# Fitting a minibinder to an acylphosphatase

A tryptophan, with its broad aromatic ring, sits at this site on an acylphosphatase from Planctomycetota, flanked by arginines and close to a glycine-rich loop. A 65-residue minibinder met the site mainly through its first helix.

Target sequence: MSIESNQERCCVSDITERILFSGKVQGVGFRWTTERIAARLFLRGFVCNLPDGRVETVVAGSAVSIQQLVEKLQERFGLGLTDVQRQTLEPAHEFTEFVIRR

Starting binder: SIDDWSLSDALDFAYYIKYEYPNNPEIIKIFKELDIDALIDSDESDKKKLKKLKKYAKIIKKALQ

Predicted structure:
């Protein structure tokens, strides 16, 4: 019976995704480009290089904006970006900004 | 801080700036002097490559203020 009726907020549409990018993605401007695009789309989270040569981003925001981030990165990096693996994280994460994490 | 960058960080920044500012005259001039592809392929040690990239990163940041 304990439904929190005062928690019906439009902002609850935000999701969090973990996205793994493979290919020629390290040392080619990928992390800085991700940060700039994410900031323009009002996305929060982080992007970092992984030891295996991939780039990881954990990104929070609307599903539409996250899809736009992926599409812009695919357009910018083209043939160098050979794979994109995506996973929605539950529960959604809270971030205040988007940063490059080292 | 630029001083803490790895070679990967410095290359990442250089390529990002070259792509992002194709029509900025100061950036164009910088990348005529700093040929990133030639630097990668050169016989210089990674330490020397990084030092050069950090030098230009500082110049770039000042130019874009």
């Amino acid at each position: 019976m304990s439904i929190e009726s005062n928690q019906e907020r439009c902002c609850v549409s935000d999701i969090t995704e973990r996205i793994l990018f493979s290919g020629k993605v390290q040392g080619v401007g990928f992390r800085w480009t991700t940060e700039r695009i994410a900031a323009r789309l009002f996305l929060r989270g982080f992007v970092c290089n992984l030891p295996d040569g991939r780039v990881e981003t954990v990104v929070a925001g609307s599903a539409v904006s996250i899809q736009q981030l992926v599409e812009k990165l695919q357009e910018r990096f083209g043939l160098g970006l050979t794979d994109v693996q995506r996973q929605t994280l539950e529960p959604a994460h809270e971030f205040t900004e988007f940063v490059i994490r080292r | 801080s630029i001083d803490d960058w790895s070679l990967s960080d410095a290359l990442d920044f250089a390529y990002y700036i070259k792509y992002e500012y194709p029509n900025n005259p100061e950036i164009i001039k910088i990348f005529k002097e700093l040929d990133i592809d030639a630097l990668i392929d050169s016989d210089e040690s990674d330490k020397k490559k990084l030092k050069k990239l950090k030098k230009y990163a500082k110049i770039i940041k000042k130019a874009l203020q």

All structures and binding effects here were computed, not measured at the bench. Each round mutated the current lead, the best design up to that point.

## 1. D9Q and Y16W

In the binder's first helix, Asp9 formed a salt bridge with the target's Arg31 and touched Arg102, while Tyr16 lay against the target's Trp32, Thr33 and Arg36. Predicted binding fell sharply, and no reliable pose emerged. Lost charge or added bulk could have been responsible.

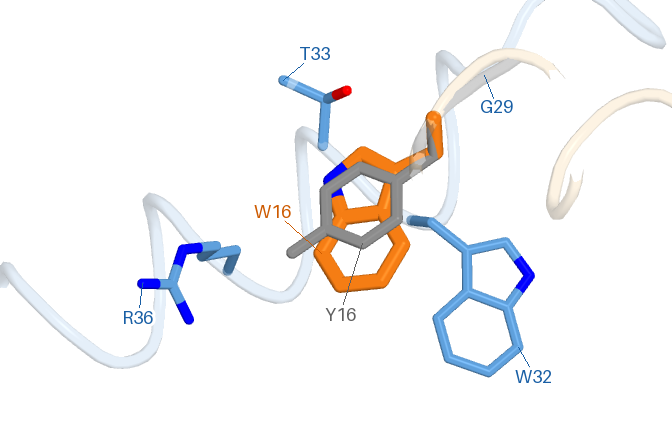
Y16W overlaid near the target's Trp32, Thr33 and Arg36, with old side chains gray, new ones orange and target residues blue. In every panel, a dashed line is a polar contact in that particular model; the text counts only contacts that most of the models share.

## 2. D9Q and E20K

D9Q was now paired with a charge reversal at Glu20, which formed a salt bridge with the target's Arg36. Relative to the current lead, the variant was expected to bind far worse. It had no dependable pose, plausibly because two attractions to arginine were gone and one had become a repulsion.

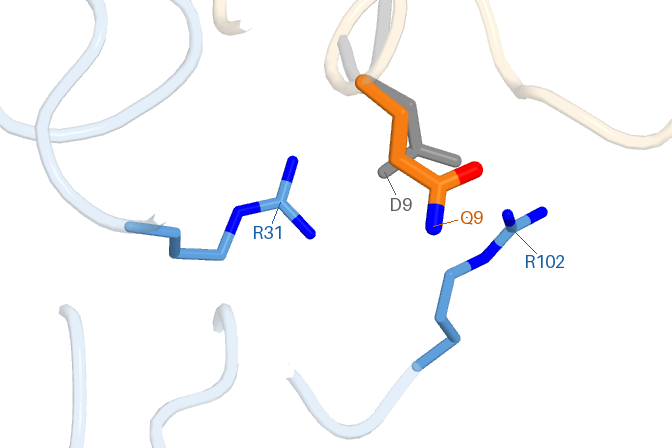
D9Q overlaid near the target's Arg31 and Arg102.

## 3. D41K

Asp41, in the binder's third helix, had no lasting contact with the target. The computed outcome was an improvement, and D41K entered the lead. Lys41 made no steady contact either, so the interface offered no explanation.

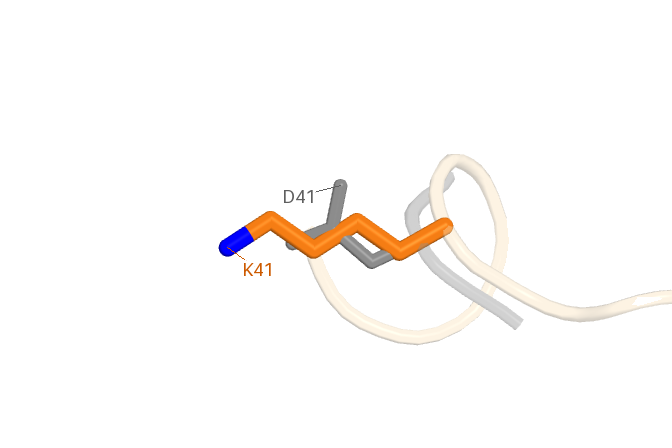
D41K, with no target residue close enough to draw.

## 4. D12N and F13T

The binder's Asp12 hydrogen-bonded to the target's backbone from Gly27 through Arg31 and formed a salt bridge with Arg31. Its neighbor Phe13 rested on the target's Trp32. In the model, the pair appeared highly detrimental to binding, leaving no trustworthy pose. Loops like this often cradle an anion with their backbone NH groups, a role that neutral asparagine would fill poorly, though F13T may have contributed.

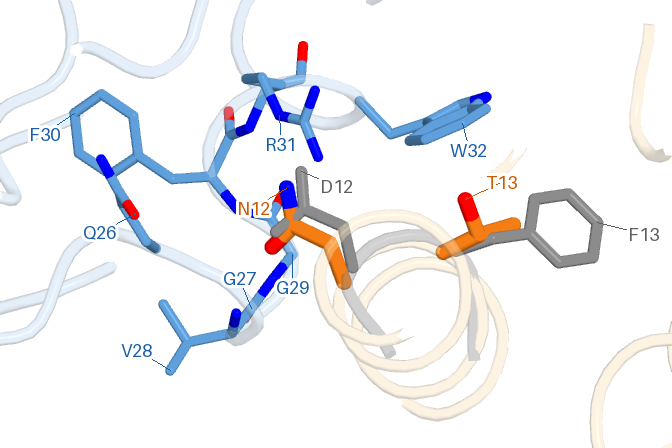
D12N and F13T overlaid near target residues Gln26 through Trp32.

## 5. D4E, F13N and E20F

The binder's Asp4, in a loop, had a backbone hydrogen bond with the target's Arg102. Phe13 touched the target's Trp32, and Glu20 was paired with its Arg36 and Arg40. The mutations appeared to improve predicted binding, and all three were carried forward.

Glu4 had no steady contact, Asn13 still touched Trp32, and Phe20 lay against the target's Thr33 and Arg36. The binder's Tyr15 also reached the target's Gly27, while Asp12 lost its bond to Phe30. Ring packing may have outweighed the lost salt bridges, but this round could not apportion credit.

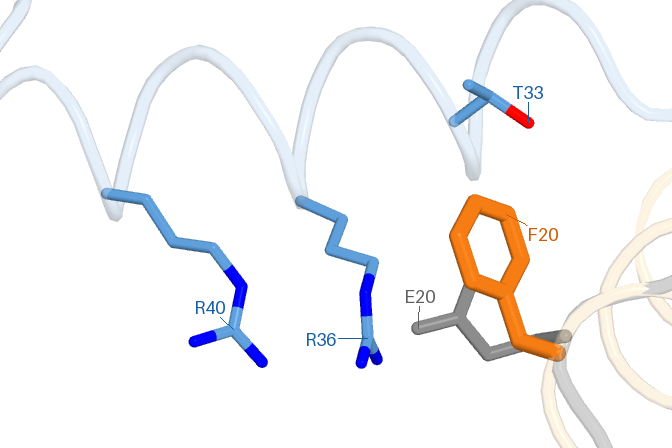
E20F near the target's Thr33, Arg36 and Arg40.

## 6. D9E and D12N

In the current lead, Asp9 formed salt bridges with the target's Arg31 and Arg102, and Asp12 held the glycine-rich loop. The modelled grip loosened greatly. The binder adopted a different pose, with both new residues hydrogen-bonded to the target's Gln87. A longer acid at 9 and a neutral amide at 12 apparently could not maintain the original arrangement.

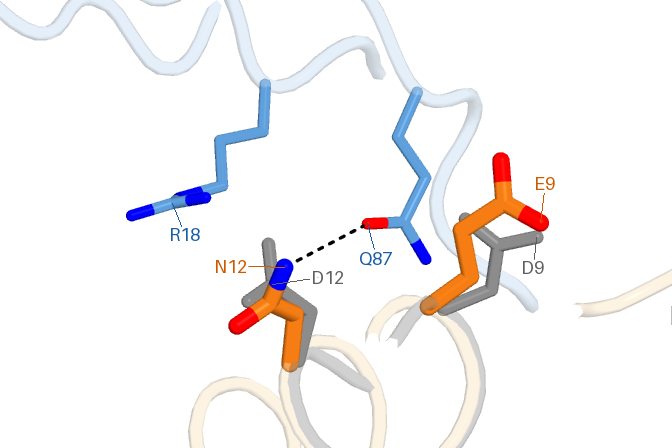
D12N and D9E, with the two binders overlaid, near the target's Arg18 and Gln87.

## 7. D12G and Y16W

These mutations stripped away the loop-binding side chain of Asp12 and enlarged Tyr16, which touched the target's Trp32 and Thr33 and hydrogen-bonded to Arg36. Predicted binding went down steeply, with no credible pose. Glycine offers no carboxylate and tends to destabilize helices, while tryptophan may have fitted poorly.

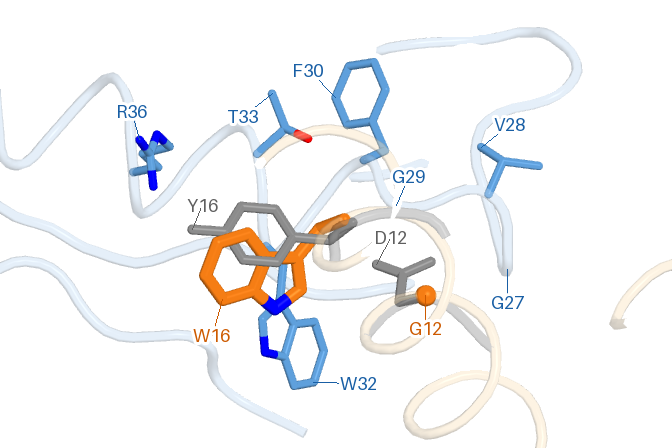
Y16W and D12G overlaid near the target's Gly27 through Phe30, Trp32, Thr33 and Arg36.

## 8. L11Y and D12K

The binder's Leu11 rested on the target's Gly27, next to where Asp12 met the loop. Compared with the lead, this variant was predicted to bind much worse. No pose was reliable. Lysine would bring positive charge toward backbone NH groups and the target's Arg31, and tyrosine could add crowding.

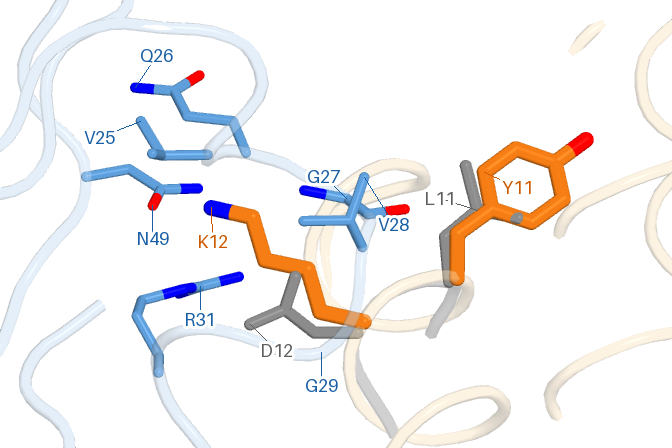
D12K and L11Y overlaid near the target's Val25 through Gly29, Arg31 and Asn49.

## 9. L11G, D12S and F20Y

Both Leu11 and Asp12 were shortened where they met the target's loop, and Phe20 gained a hydroxyl beside the target's Thr33 and Arg36. The computed result was a large loss, without a convincing pose. Reduced packing and charge at the loop were plausible causes, so little could be learned about Tyr20.

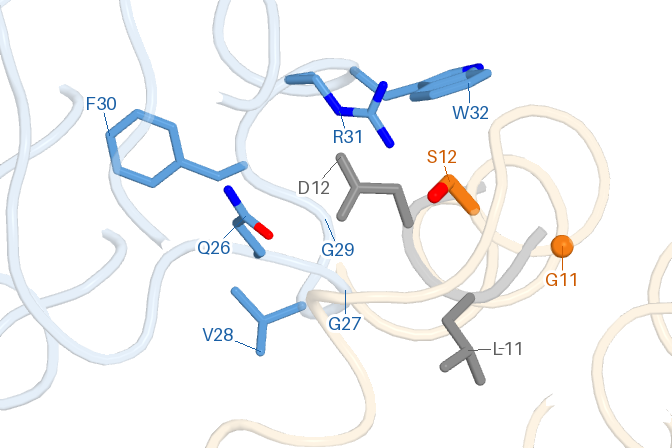
D12S and L11G overlaid near target residues Gln26 through Trp32.

## 10. F20E

Phe20, lying against the target's Thr33 and Arg36, reverted to glutamate. This appeared strongly detrimental to predicted binding. Glu20 regained its salt bridge with Arg36 but did not touch Thr33, and the binder's Asp12 shifted its loop contacts. This single mutation supported a contribution from Phe20 in round 5, probably because covering the patch was worth more than an exposed ion pair.

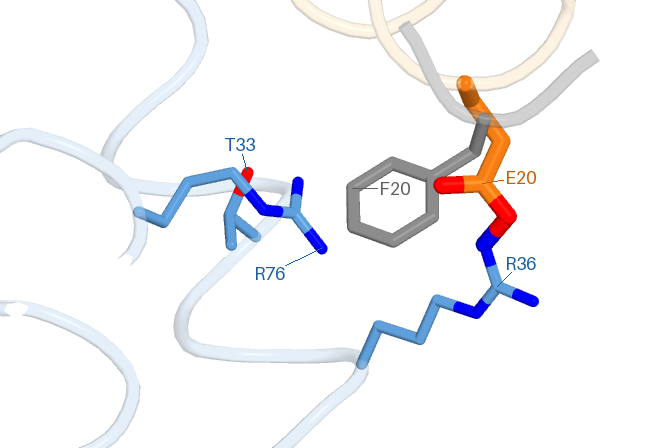
F20E near the target's Thr33, Arg36 and Arg76.

## 11. L11Y

Leu11, the binder's contact with the target's Gly27, was now mutated alone. The change appeared to impair modelled binding severely, and no pose could be trusted. Packing against glycine means packing against backbone, which may have left too little room for a rigid ring. This mutation could by itself have accounted for round 8.

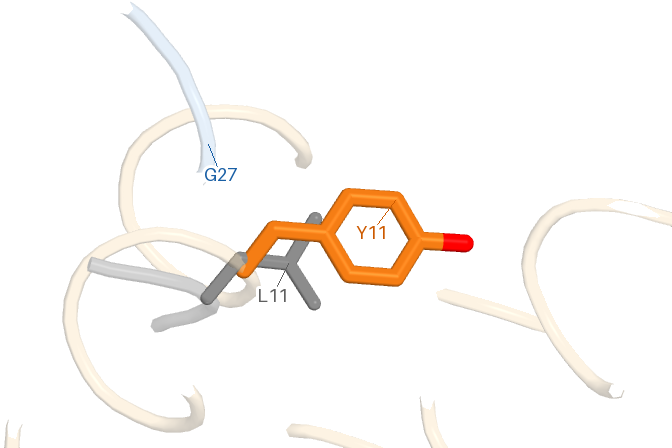
L11Y beside the target's Gly27.

## 12. D12R, N13D and F20M

Three binder contacts changed: Asp12 at the target's loop, Asn13 at its Trp32, and Phe20 at its Thr33 and Arg36. The predicted hold weakened drastically, with no settled pose. Arginine was a likely mismatch for an anion-binding loop, and an acid one position along evidently did not compensate. Losing the ring at 20 may also have mattered.

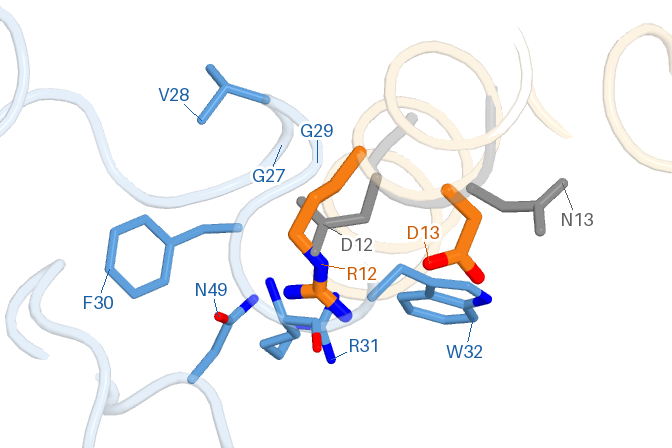
D12R and N13D overlaid near the target's Gly27 through Trp32 and Asn49.

## 13. N24F and K48R

Neither Asn24, in a binder loop, nor Lys48, in its fourth helix, touched the target consistently. Computed binding went up, and both mutations joined the lead. The new side chains also lacked steady contacts, but Asp12 gained hydrogen bonds to the backbone of the target's Phe30 and Trp32. The first helix may have seated better, although neither mutation could be singled out.

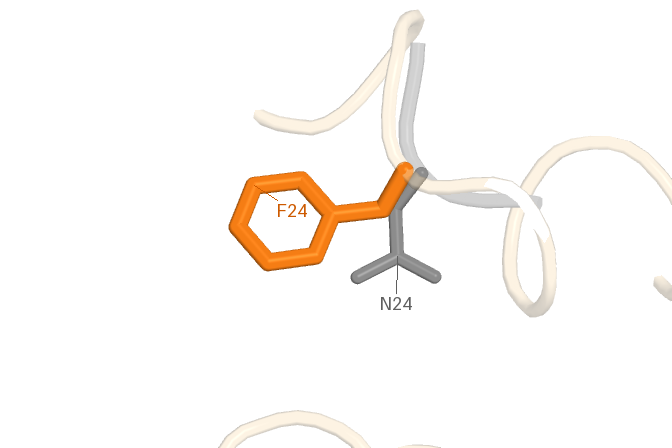
N24F, with no target residue within drawing range.

## 14. Y21W

Tyr21, in the loop after the binder's first helix, only grazed the target's Arg36. Against the current lead, Y21W was expected to bind far worse. Trp21 brushed Arg36 just as lightly, so the contacts did not explain the loss.

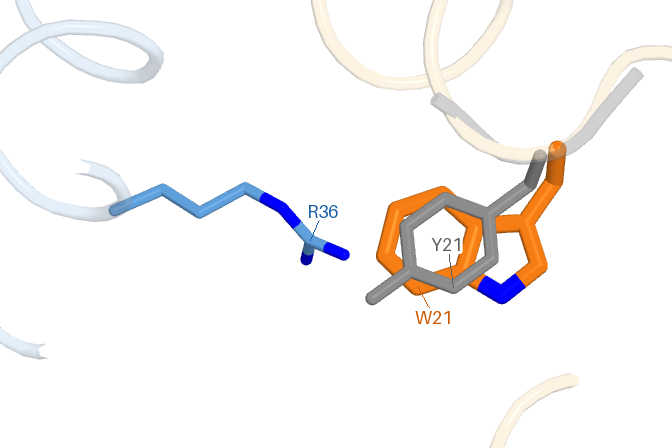
Y21W near the target's Arg36.

## 15. Y16Q and F20H

The binder's Tyr16 and Phe20 together covered the target's Thr33 and Arg36, with Tyr16 also reaching Trp32. The predicted effect on engagement was a heavy loss, and no dependable pose remained. Smaller, more polar side chains probably covered this stretch of helix less well.

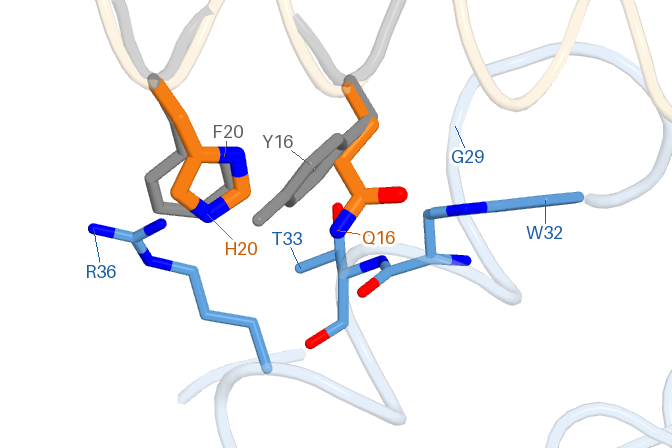
Y16Q and F20H overlaid near the target's Gly29, Trp32, Thr33 and Arg36.

## 16. S8Y

The binder's Ser8 hydrogen-bonded to the target's Asn49 and shared a backbone hydrogen bond with Arg31. S8Y appeared very harmful to modelled binding, yielding no reliable pose. Tyrosine keeps a hydroxyl but carries it much farther out, probably too far for this close approach.

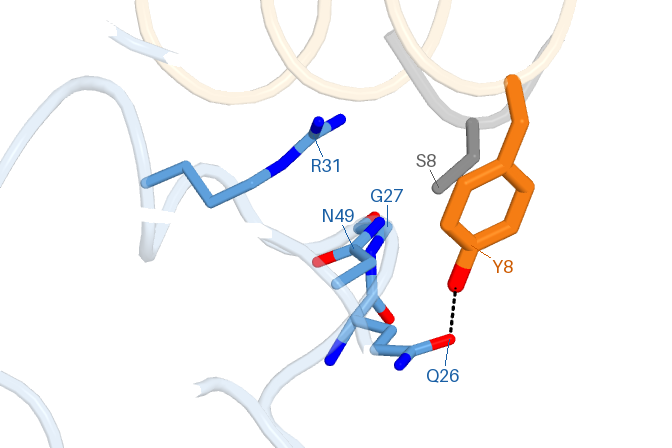
S8Y near the target's Gln26, Gly27, Arg31 and Asn49.

## 17. Y19E

The binder's Tyr19 leaned on the target's Arg76. Replacing it with glutamate was predicted to impair binding greatly, and the pose became uncertain. As at position 20, an arginine's flat guanidinium group and aliphatic stem seemed better served by a ring than by an opposite charge.

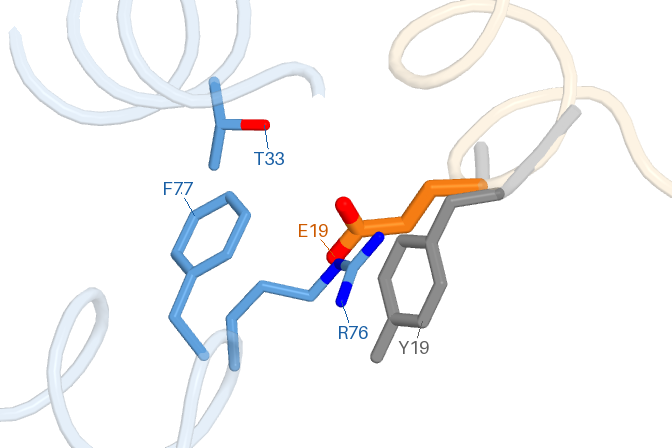
Y19E overlaid near the target's Thr33, Arg76 and Phe77.

## 18. E4D and D9N

Glu4, which had no steady target contact, reverted to aspartate, while Asp9, paired with the target's Arg31 and Arg102, became asparagine. The computed grip slackened dramatically, leaving no credible pose. Earlier leads had docked with Asp4, making the lost charge at 9 the likelier cause.

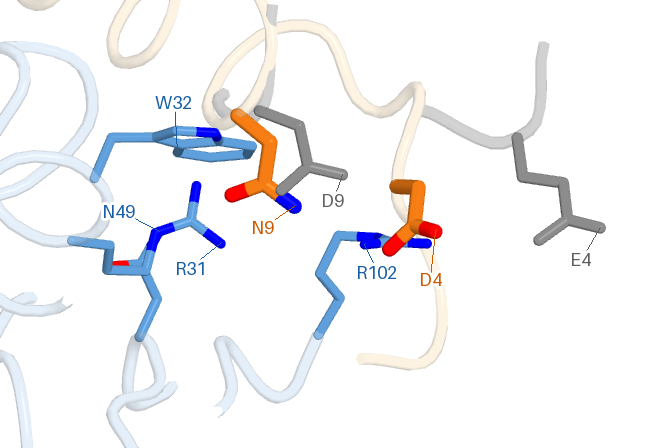
D9N and E4D overlaid near the target's Arg31, Trp32, Asn49 and Arg102.

## What this target wants from a binder

The best design was the lead from round 13, carrying D4E, F13N, E20F, N24F, D41K and K48R. It was predicted to bind far better than the starting design, with a confidently modelled interface.

Final binder: SIDEWSLSDALDNAYYIKYFYPNFPEIIKIFKELDIDALIKSDESDKRKLKKLKKYAKIIKKALQ

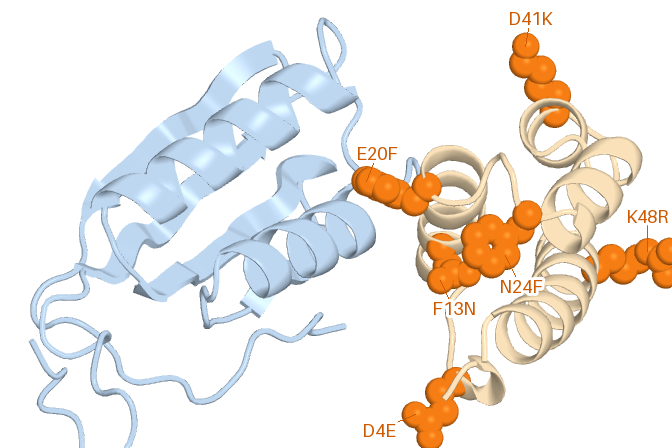
The final complex, with the target pale blue, the binder pale orange and side chains that differ from the start as orange spheres.

The predictions favored two aspartates on the binder's first helix: Asp12 against the target's backbone from Gly27 through Trp32, and Asp9 paired with Arg31 and Arg102. Every variant that replaced either fared far worse, although neither was mutated alone. Nearby, they favored a small, polar Ser8 facing the target's Asn49 and an aliphatic Leu11 against its Gly27.

Farther along, they favored aromatic rings: Tyr16 and Phe20 over the target's Thr33 and Arg36, and Tyr19 on its Arg76. The binder's Trp5 and Asn13 also touched the target's Trp32, and Tyr15 touched its Gly27 and Val28, but their individual contributions were untested.

The predictions argued against tyrosine at binder positions 8 and 11, tryptophan at 21, and glutamate at 19 or 20, even with a target arginine close by.